# Designing a minibinder for a Rummeliibacillus VOC family protein

The target is a VOC family protein from Rummeliibacillus.

Target sequence: MHLLSSVSVLLVSDIELARLFYQTVLSCHEVDGILFRRDCGLAIKLVQAEKIEDVKPNRNLWNVFSYVEDEERLDKLFHEAKAHGALFAYYPKIREIGDEKLKEFAIRDLDGYLIGFGLAIER

Starting binder: MLEELLEGARNIRFYDDENVSILSFRNPKKDLYVVLGIDRYEKELRVRVFRPDGSSRIIRGPPPDDPREFLEALAELFREAQEELR

Modelled complex:
Amino acid sequence: MHLLSSVSVLLVSDIELARLFYQTVLSCHEVDGILFRRDCGLAIKLVQAEKIEDVKPNRNLWNVFSYVEDEERLDKLFHEAKAHGALFAYYPKIREIGDEKLKEFAIRDLDGYLIGFGLAIER
Amino acid sequence: MLEELLEGARNIRFYDDENVSILSFRNPKKDLYVVLGIDRYEKELRVRVFRPDGSSRIIRGPPPDDPREFLEALAELFREAQEELR
Repeated sequence: MHLLSSVSVLLVSDIELARLFYQTVLSCHEVDGILFRRDCGLAIKLVQAEKIEDVKPNRNLWNVFSYVEDEERLDKLFHEAKAHGALFAYYPKIREIGDEKLKEFAIRDLDGYLIGFGLAIER
Repeated sequence: MLEELLEGARNIRFYDDENVSILSFRNPKKDLYVVLGIDRYEKELRVRVFRPDGSSRIIRGPPPDDPREFLEALAELFREAQEELR
């Protein structure tokens, strides 16, 4: 038995622009309508909004969060996104969630969706 | 100036919070897609212009001294990015 990952569905203002954004800024690949990155758990399906006002990013909560395998990969992803012009909601920091510590950063996509990346650094 | 940038634009989306400001749209007449942004961690304006084939150009610039001029500064940067893409 293998584990299947989940896919985040985002309602977007312009699906063609969103596709270009994720492919360029986050270096995503698209297969069968899913945009993903293999070096982290990011998998996104885009849906074109018929009404732009229906696009409602979270302001203080991740719309998507993707775990990254280790700290080296997280730092590489951060620097790659920065070089590609990502707009950061916050740079890498340590957040405590319950009994765990998480190293994470987040960007805002073209619609303001909060896309977080991180890993647990304590058991 | 900003009016020229947005003439014919579709799917105009503006997002703003304490860390970023983002304006995105498509201009189908010019076959261009645009994402304009302010990154407050880098204190930097950014303009990225895409063509449908995936080619793109990004131009980075300093923020203006006057916050009221942010959109005009982004519009100026957009024209520069558009010309470099050509």

All structures and effects on binding here are computed predictions, untested by experiment.

1. Can I order E42D without worrying about losing binding? The binder's loop residue Glu42 forms a salt bridge with the target's Lys82 and a hydrogen bond with its Tyr91. Yes, predicted binding holds steady. The shorter aspartate keeps both bonds, so either acid seems to serve. The starting binder remains the working design, which changes only when a candidate improves on it.

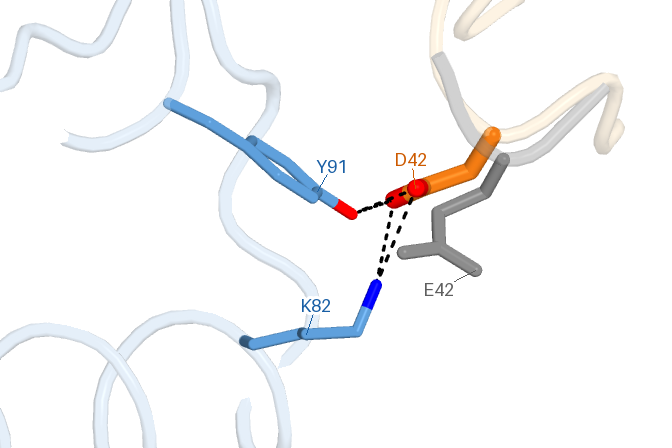
E42D beside the target's Lys82 and Tyr91, with the old side chain in gray, the new one in orange and target residues in blue. Throughout, dashed lines are the polar contacts of just the one model drawn; only those that persist from model to model count as bonds in the text.

2. If we make Y33N, do we lose affinity? Tyr33, on the binder's third strand, lies against the target's helix at Glu16, Leu17 and Leu20. No, modeled affinity is kept. Asparagine only grazes the leucines, but new contacts elsewhere, including binder Val35 against target Leu110, may compensate.

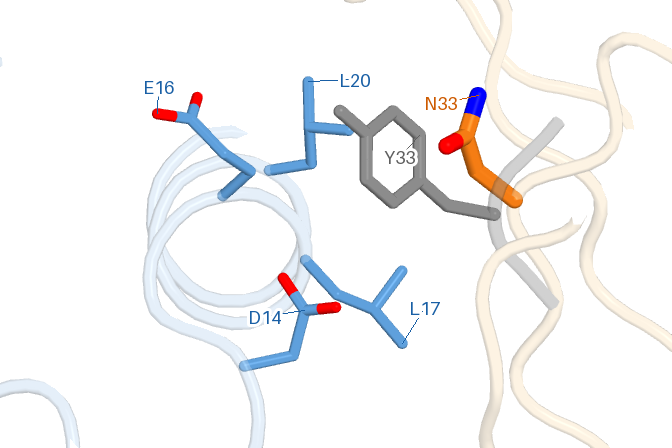
Y33N with the target's Asp14, Glu16, Leu17 and Leu20.

3. True or false: F50V would outperform the working design. Phe50, on the fourth strand, covers Leu17, Leu20 and Thr24 of the same target helix. False, it is predicted to bind far more weakly. Of these, valine reaches only Leu20, probably leaving much of a greasy patch uncovered.

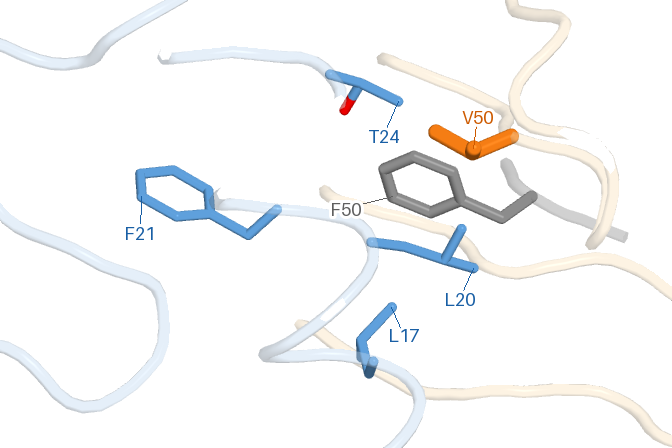
F50V with the target's Leu17, Leu20, Phe21 and Thr24.

4. Can I order V35Q without risking binding? Val35, on the third strand, rests on the target's Leu17. No, predicted binding drops. Glutamine touches target Leu110 instead, and its polar amide is likely a poor fit among leucines.

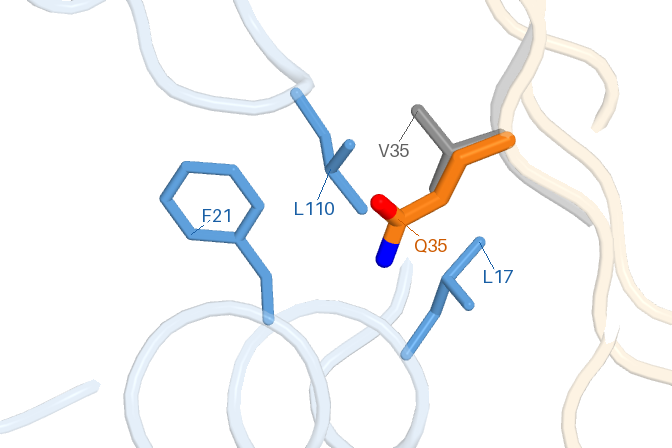
V35Q with the target's Leu17, Phe21 and Leu110.

5. If we make F50R, do we lose affinity? The phenylalanine ring spans the target's Leu17, Leu20 and Thr24. Yes, computed affinity falls. Arginine holds on to Leu20 alone, suggesting that a long, charged chain cannot stand in for a broad, nonpolar ring.

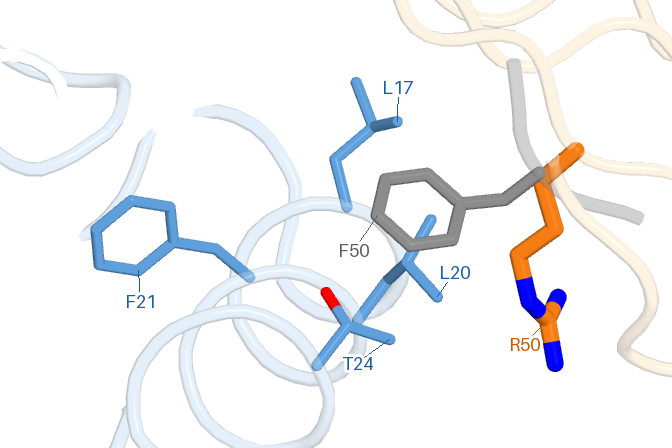
F50R with the target's Leu17, Leu20, Phe21 and Thr24.

6. True or false: G54S would beat the working design. Gly54, on the fifth strand, only brushes the target's Leu20. False, it underperforms in the prediction. Serine is just as peripheral, while binder Val20 and Tyr41 lose their hold on target Leu87 and Tyr90, respectively. The local contacts do not explain the loss.

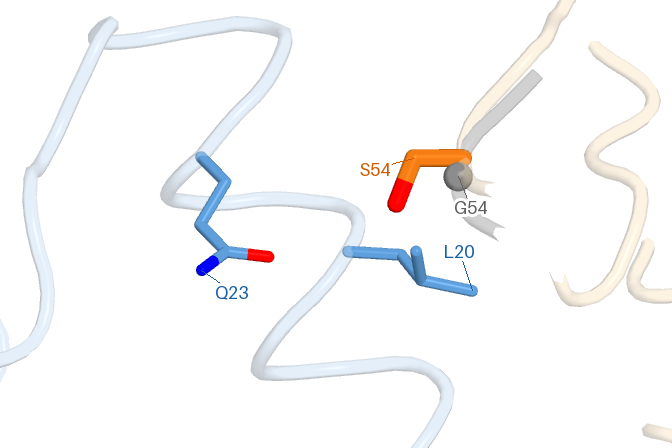
G54S with the target's Leu20 and Gln23.

7. Is F25H safe to order? Phe25, on the second strand, makes only glancing contact with the target's Leu17. Yes, binding is expected to stay level. Histidine is equally remote, so this side chain probably contributes little to the interface.

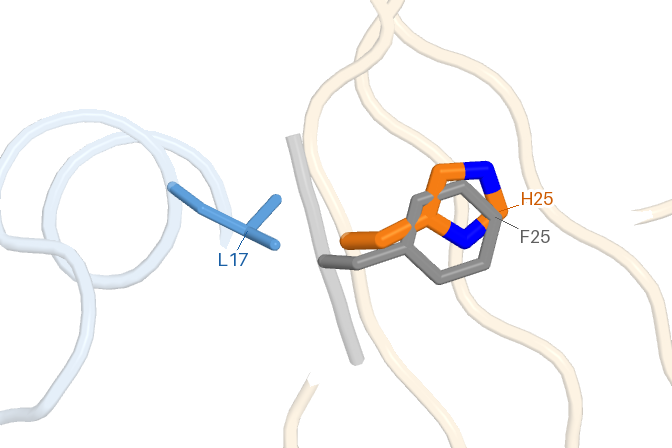
F25H with the target's Leu17.

8. If we make D17W, does affinity suffer? The binder's Asp17 sits in a loop and forms a salt bridge with the target's Arg108. Yes, predicted affinity falls sharply. Tryptophan leans on target Arg108 and Gly112 but cannot pair with the charge, and binder Tyr15 loses its own hydrogen bond to Arg108. Added bulk apparently cannot repay those losses.

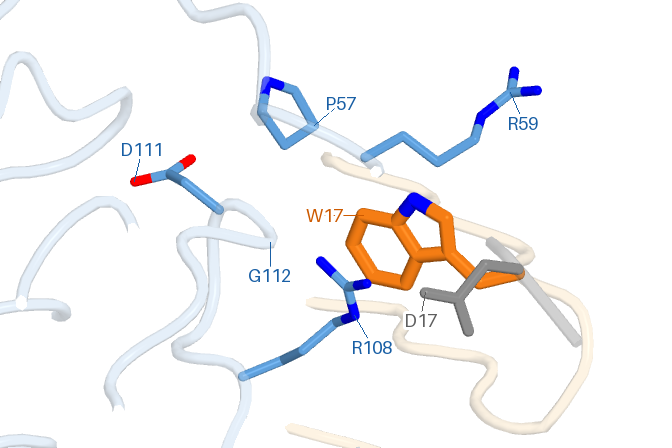
D17W with the target's Pro57, Arg59, Arg108, Asp111 and Gly112.

9. True or false: F50E would bind better than the working design. Phe50 sits over the target's Leu17, Leu20 and Thr24. False, modeled binding is weaker. Glutamate retains Leu20 and Thr24 but gives up Leu17, and placing a carboxylate on this largely nonpolar surface is probably costly.

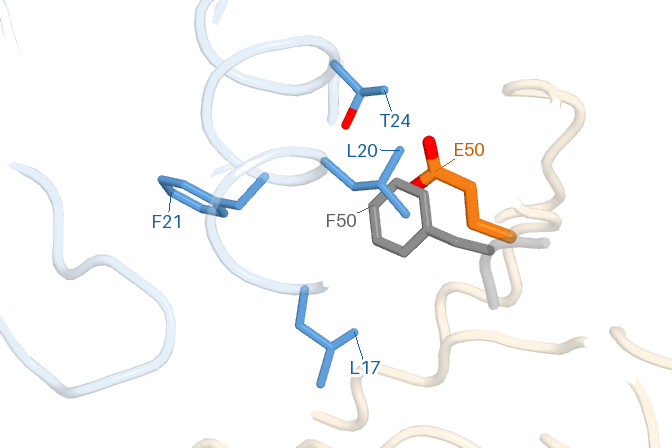
F50E with the target's Leu17, Leu20, Phe21 and Thr24.

10. Can I order I38M without losing binding? Ile38, on the third strand, scarcely reaches the target's Leu87. Yes, the prediction is about the same. Methionine comes no closer, and trading hydrophobic residues so far from the target seems to matter little.

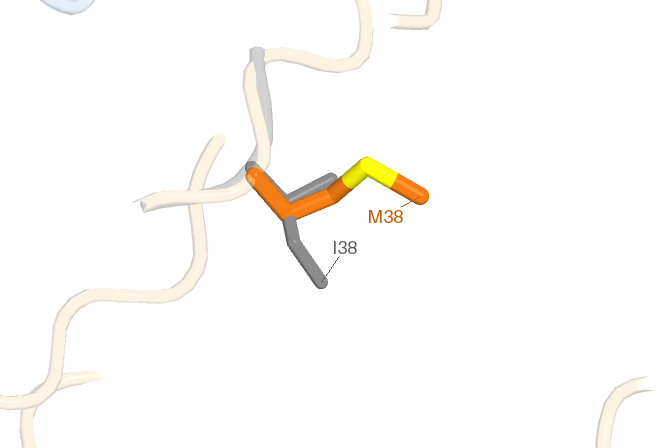
I38M, with no target residue near enough to draw.

11. If we make Y41L, do we lose affinity? The binder's loop residue Tyr41 lies against the target's Tyr90 and Tyr91. No, predicted affinity rises. Leucine keeps both partners and adds Phe88, while binder Asn19 and Asp39 gain hydrogen bonds to the target backbone at Ala89 and Phe88, respectively. The smaller side chain may let this edge settle closer. Y41L joins the working design.

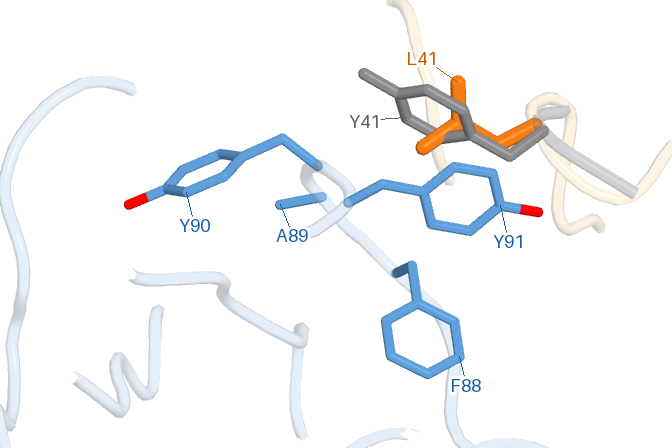
Y41L with the target's Phe88, Ala89, Tyr90 and Tyr91.

12. True or false: S24E would outperform the working design. The binder's Ser24, on the second strand, lies close to the target's Ser13, Leu17 and Leu110. False, it is expected to bind far more weakly. Glutamate hydrogen-bonds to Ser13 and presses on Leu17, but brings its negative charge near target Asp111. Repulsion, perhaps with crowding, likely outweighs the new contacts.

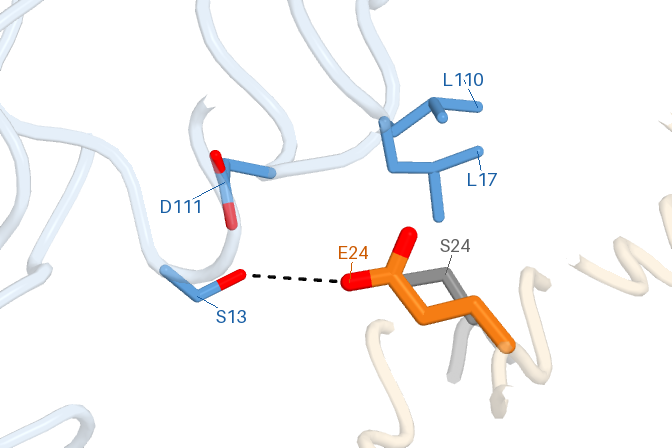
S24E with the target's Ser13, Leu17, Leu110 and Asp111.

13. Can I order D16G without worrying about binding? Asp16, on the binder's first strand, makes a backbone hydrogen bond with the target's Arg59. Yes, modeled binding holds. Glycine loses the bond and hardly meets Arg59, suggesting that neither the bond nor the side chain is essential.

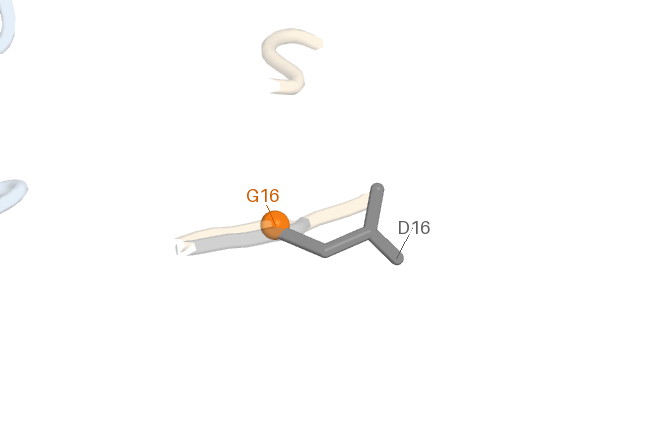
D16G, with no target residue near enough to draw.

14. If we make D16E, does it cost affinity? Asp16 engages the target's Arg59 through a backbone hydrogen bond. No, computed affinity is about unchanged. Glutamate preserves the bond and adds no contact of its own, which fits a position indifferent to side-chain length.

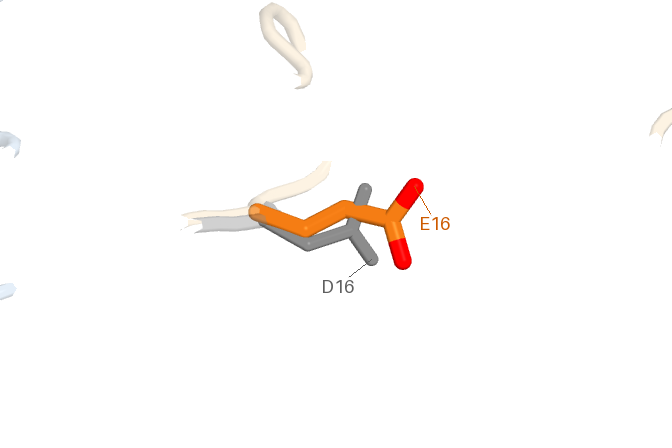
D16E, with no target residue close enough to show.

15. True or false: R48H would beat the working design. Arg48, on the fourth strand, hydrogen-bonds to the backbone of the target's His84. True, it is predicted to bind better. Histidine drops that bond and sits lightly by target Thr24, Val25 and His84, while binder Ile58 now meets His84. A compact residue may ease the fit, though the contacts explain the gain only partly. R48H is carried forward alongside Y41L.

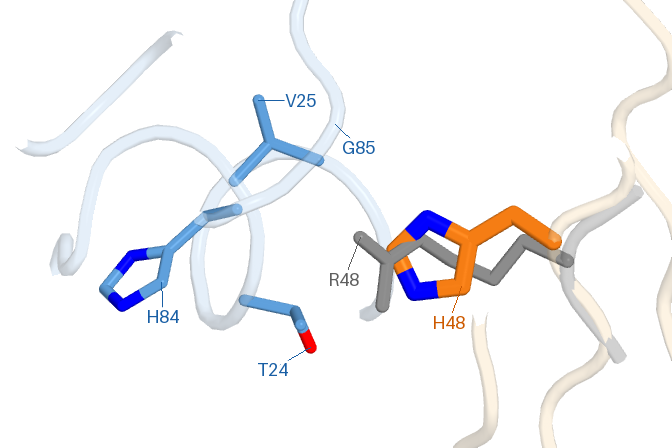
R48H with the target's Thr24, Val25, His84 and Gly85.

16. Is D17P safe to order? The binder's Asp17 pairs its charge with the target's Arg108. No, binding is expected to drop. Proline touches Arg108 without a salt bridge, and binder Asp39 loses its backbone partner, target Phe88. As with tryptophan, the missing charge is a likely cause.

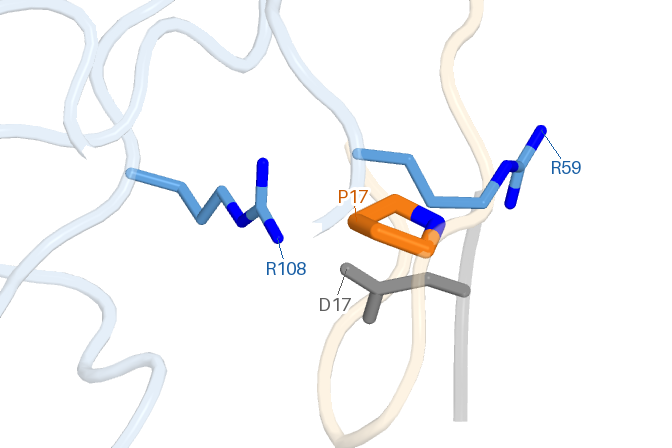
D17P with the target's Arg59 and Arg108.

17. If we make Y15R, do we lose affinity? Tyr15, on the first strand, nestles against the target's Pro57, Arg108 and Gly112 and hydrogen-bonds to Arg108. Yes, predicted affinity falls. Arginine bonds to the target backbone at Val55 and Asp111, but abandons the ring's contacts and approaches the positive Arg59. Lost packing and repulsion probably both contribute.

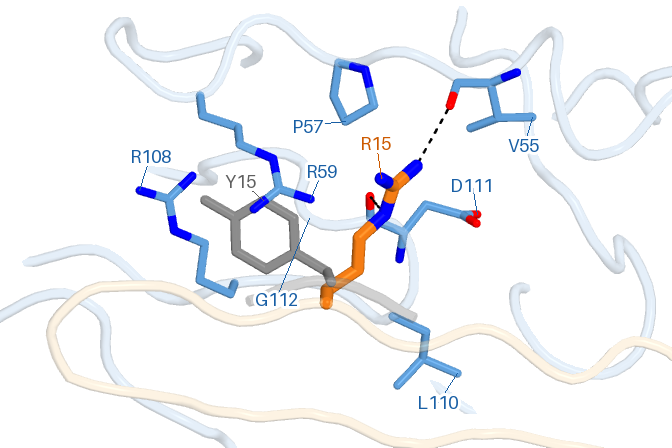
Y15R with the target's Val55, Pro57, Arg59, Arg108, Leu110, Asp111 and Gly112.

18. True or false: F50W would outperform the working design. Phe50 now touches the target's Leu17, Leu20, Phe21 and Thr24. True, modeled binding improves. Tryptophan keeps all these contacts and adds a hydrogen bond to Thr24. Unlike valine, arginine or glutamate, it offers a broad aromatic face together with a ring NH, which likely suits both the patch and its polar rim. F50W enters the working design.

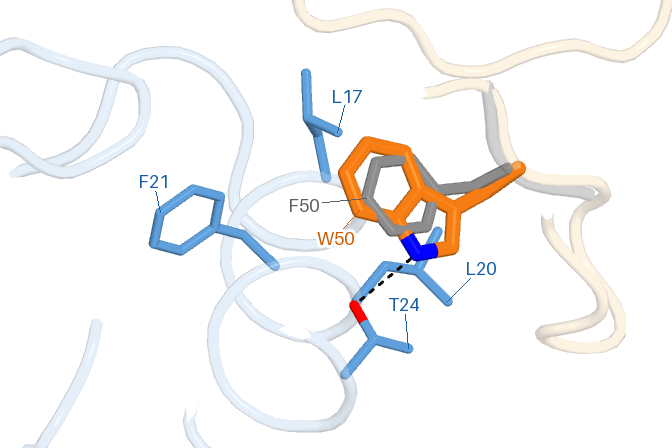
F50W with the target's Leu17, Leu20, Phe21 and Thr24.

19. Can I order S24M without risking binding? In the current working design, Ser24 hydrogen-bonds to the backbone of the target's Leu110. No, predicted binding drops. Methionine trades that bond for packing against target Leu17 and Leu110, and binder Asn11 loses contact with target Asp14. Since glutamate also fares poorly, the site appears to prefer a small residue.

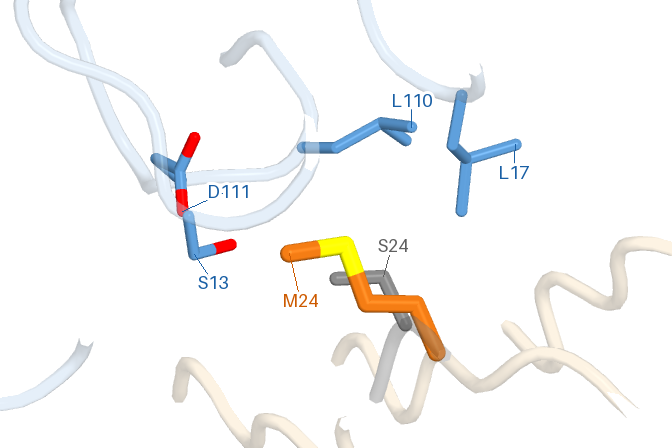
S24M with the target's Ser13, Leu17, Leu110 and Asp111.

The best design combines Y41L, R48H and F50W. It is predicted to bind far better than the starting binder, with a confidently modeled interface.

Final sequence: MLEELLEGARNIRFYDDENVSILSFRNPKKDLYVVLGIDRLEKELRVHVWRPDGSSRIIRGPPPDDPREFLEALAELFREAQEELR

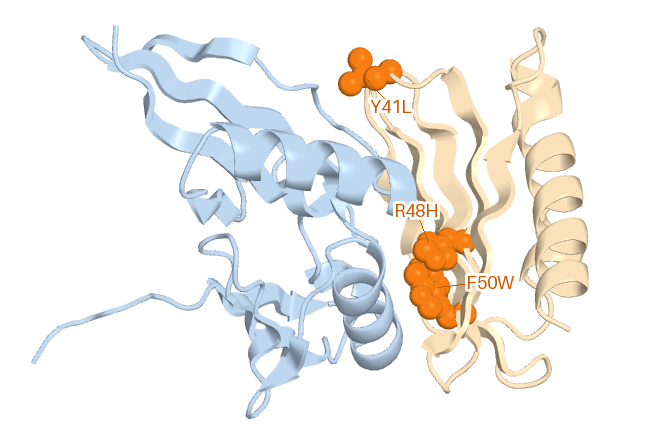
The final complex, with the target in pale blue, the binder in pale orange and side chains that differ from the start as orange spheres.

On the target's helix around Leu17, Leu20, Phe21 and Thr24, the predictions favor nonpolar cover: a large aromatic at binder position 50, best of all tryptophan, and valine over glutamine at 35. Around target Arg108, they favor aspartate at binder position 17 and tyrosine at 15. Near target Leu110 and Asp111, binder position 24 does best as a small serine.

They also favor leucine at binder position 41 against the target's Phe88, Tyr90 and Tyr91, histidine over arginine at 48, and glycine over serine at 54. Either acid at 42 pairs with target Lys82, and binder positions 16, 25, 33 and 38 tolerate the replacements tried.

The predictions argue against shrinking or charging position 50, enlarging 24, removing the acid that faces Arg108, or placing like charges beside the target's Asp111 or Arg59.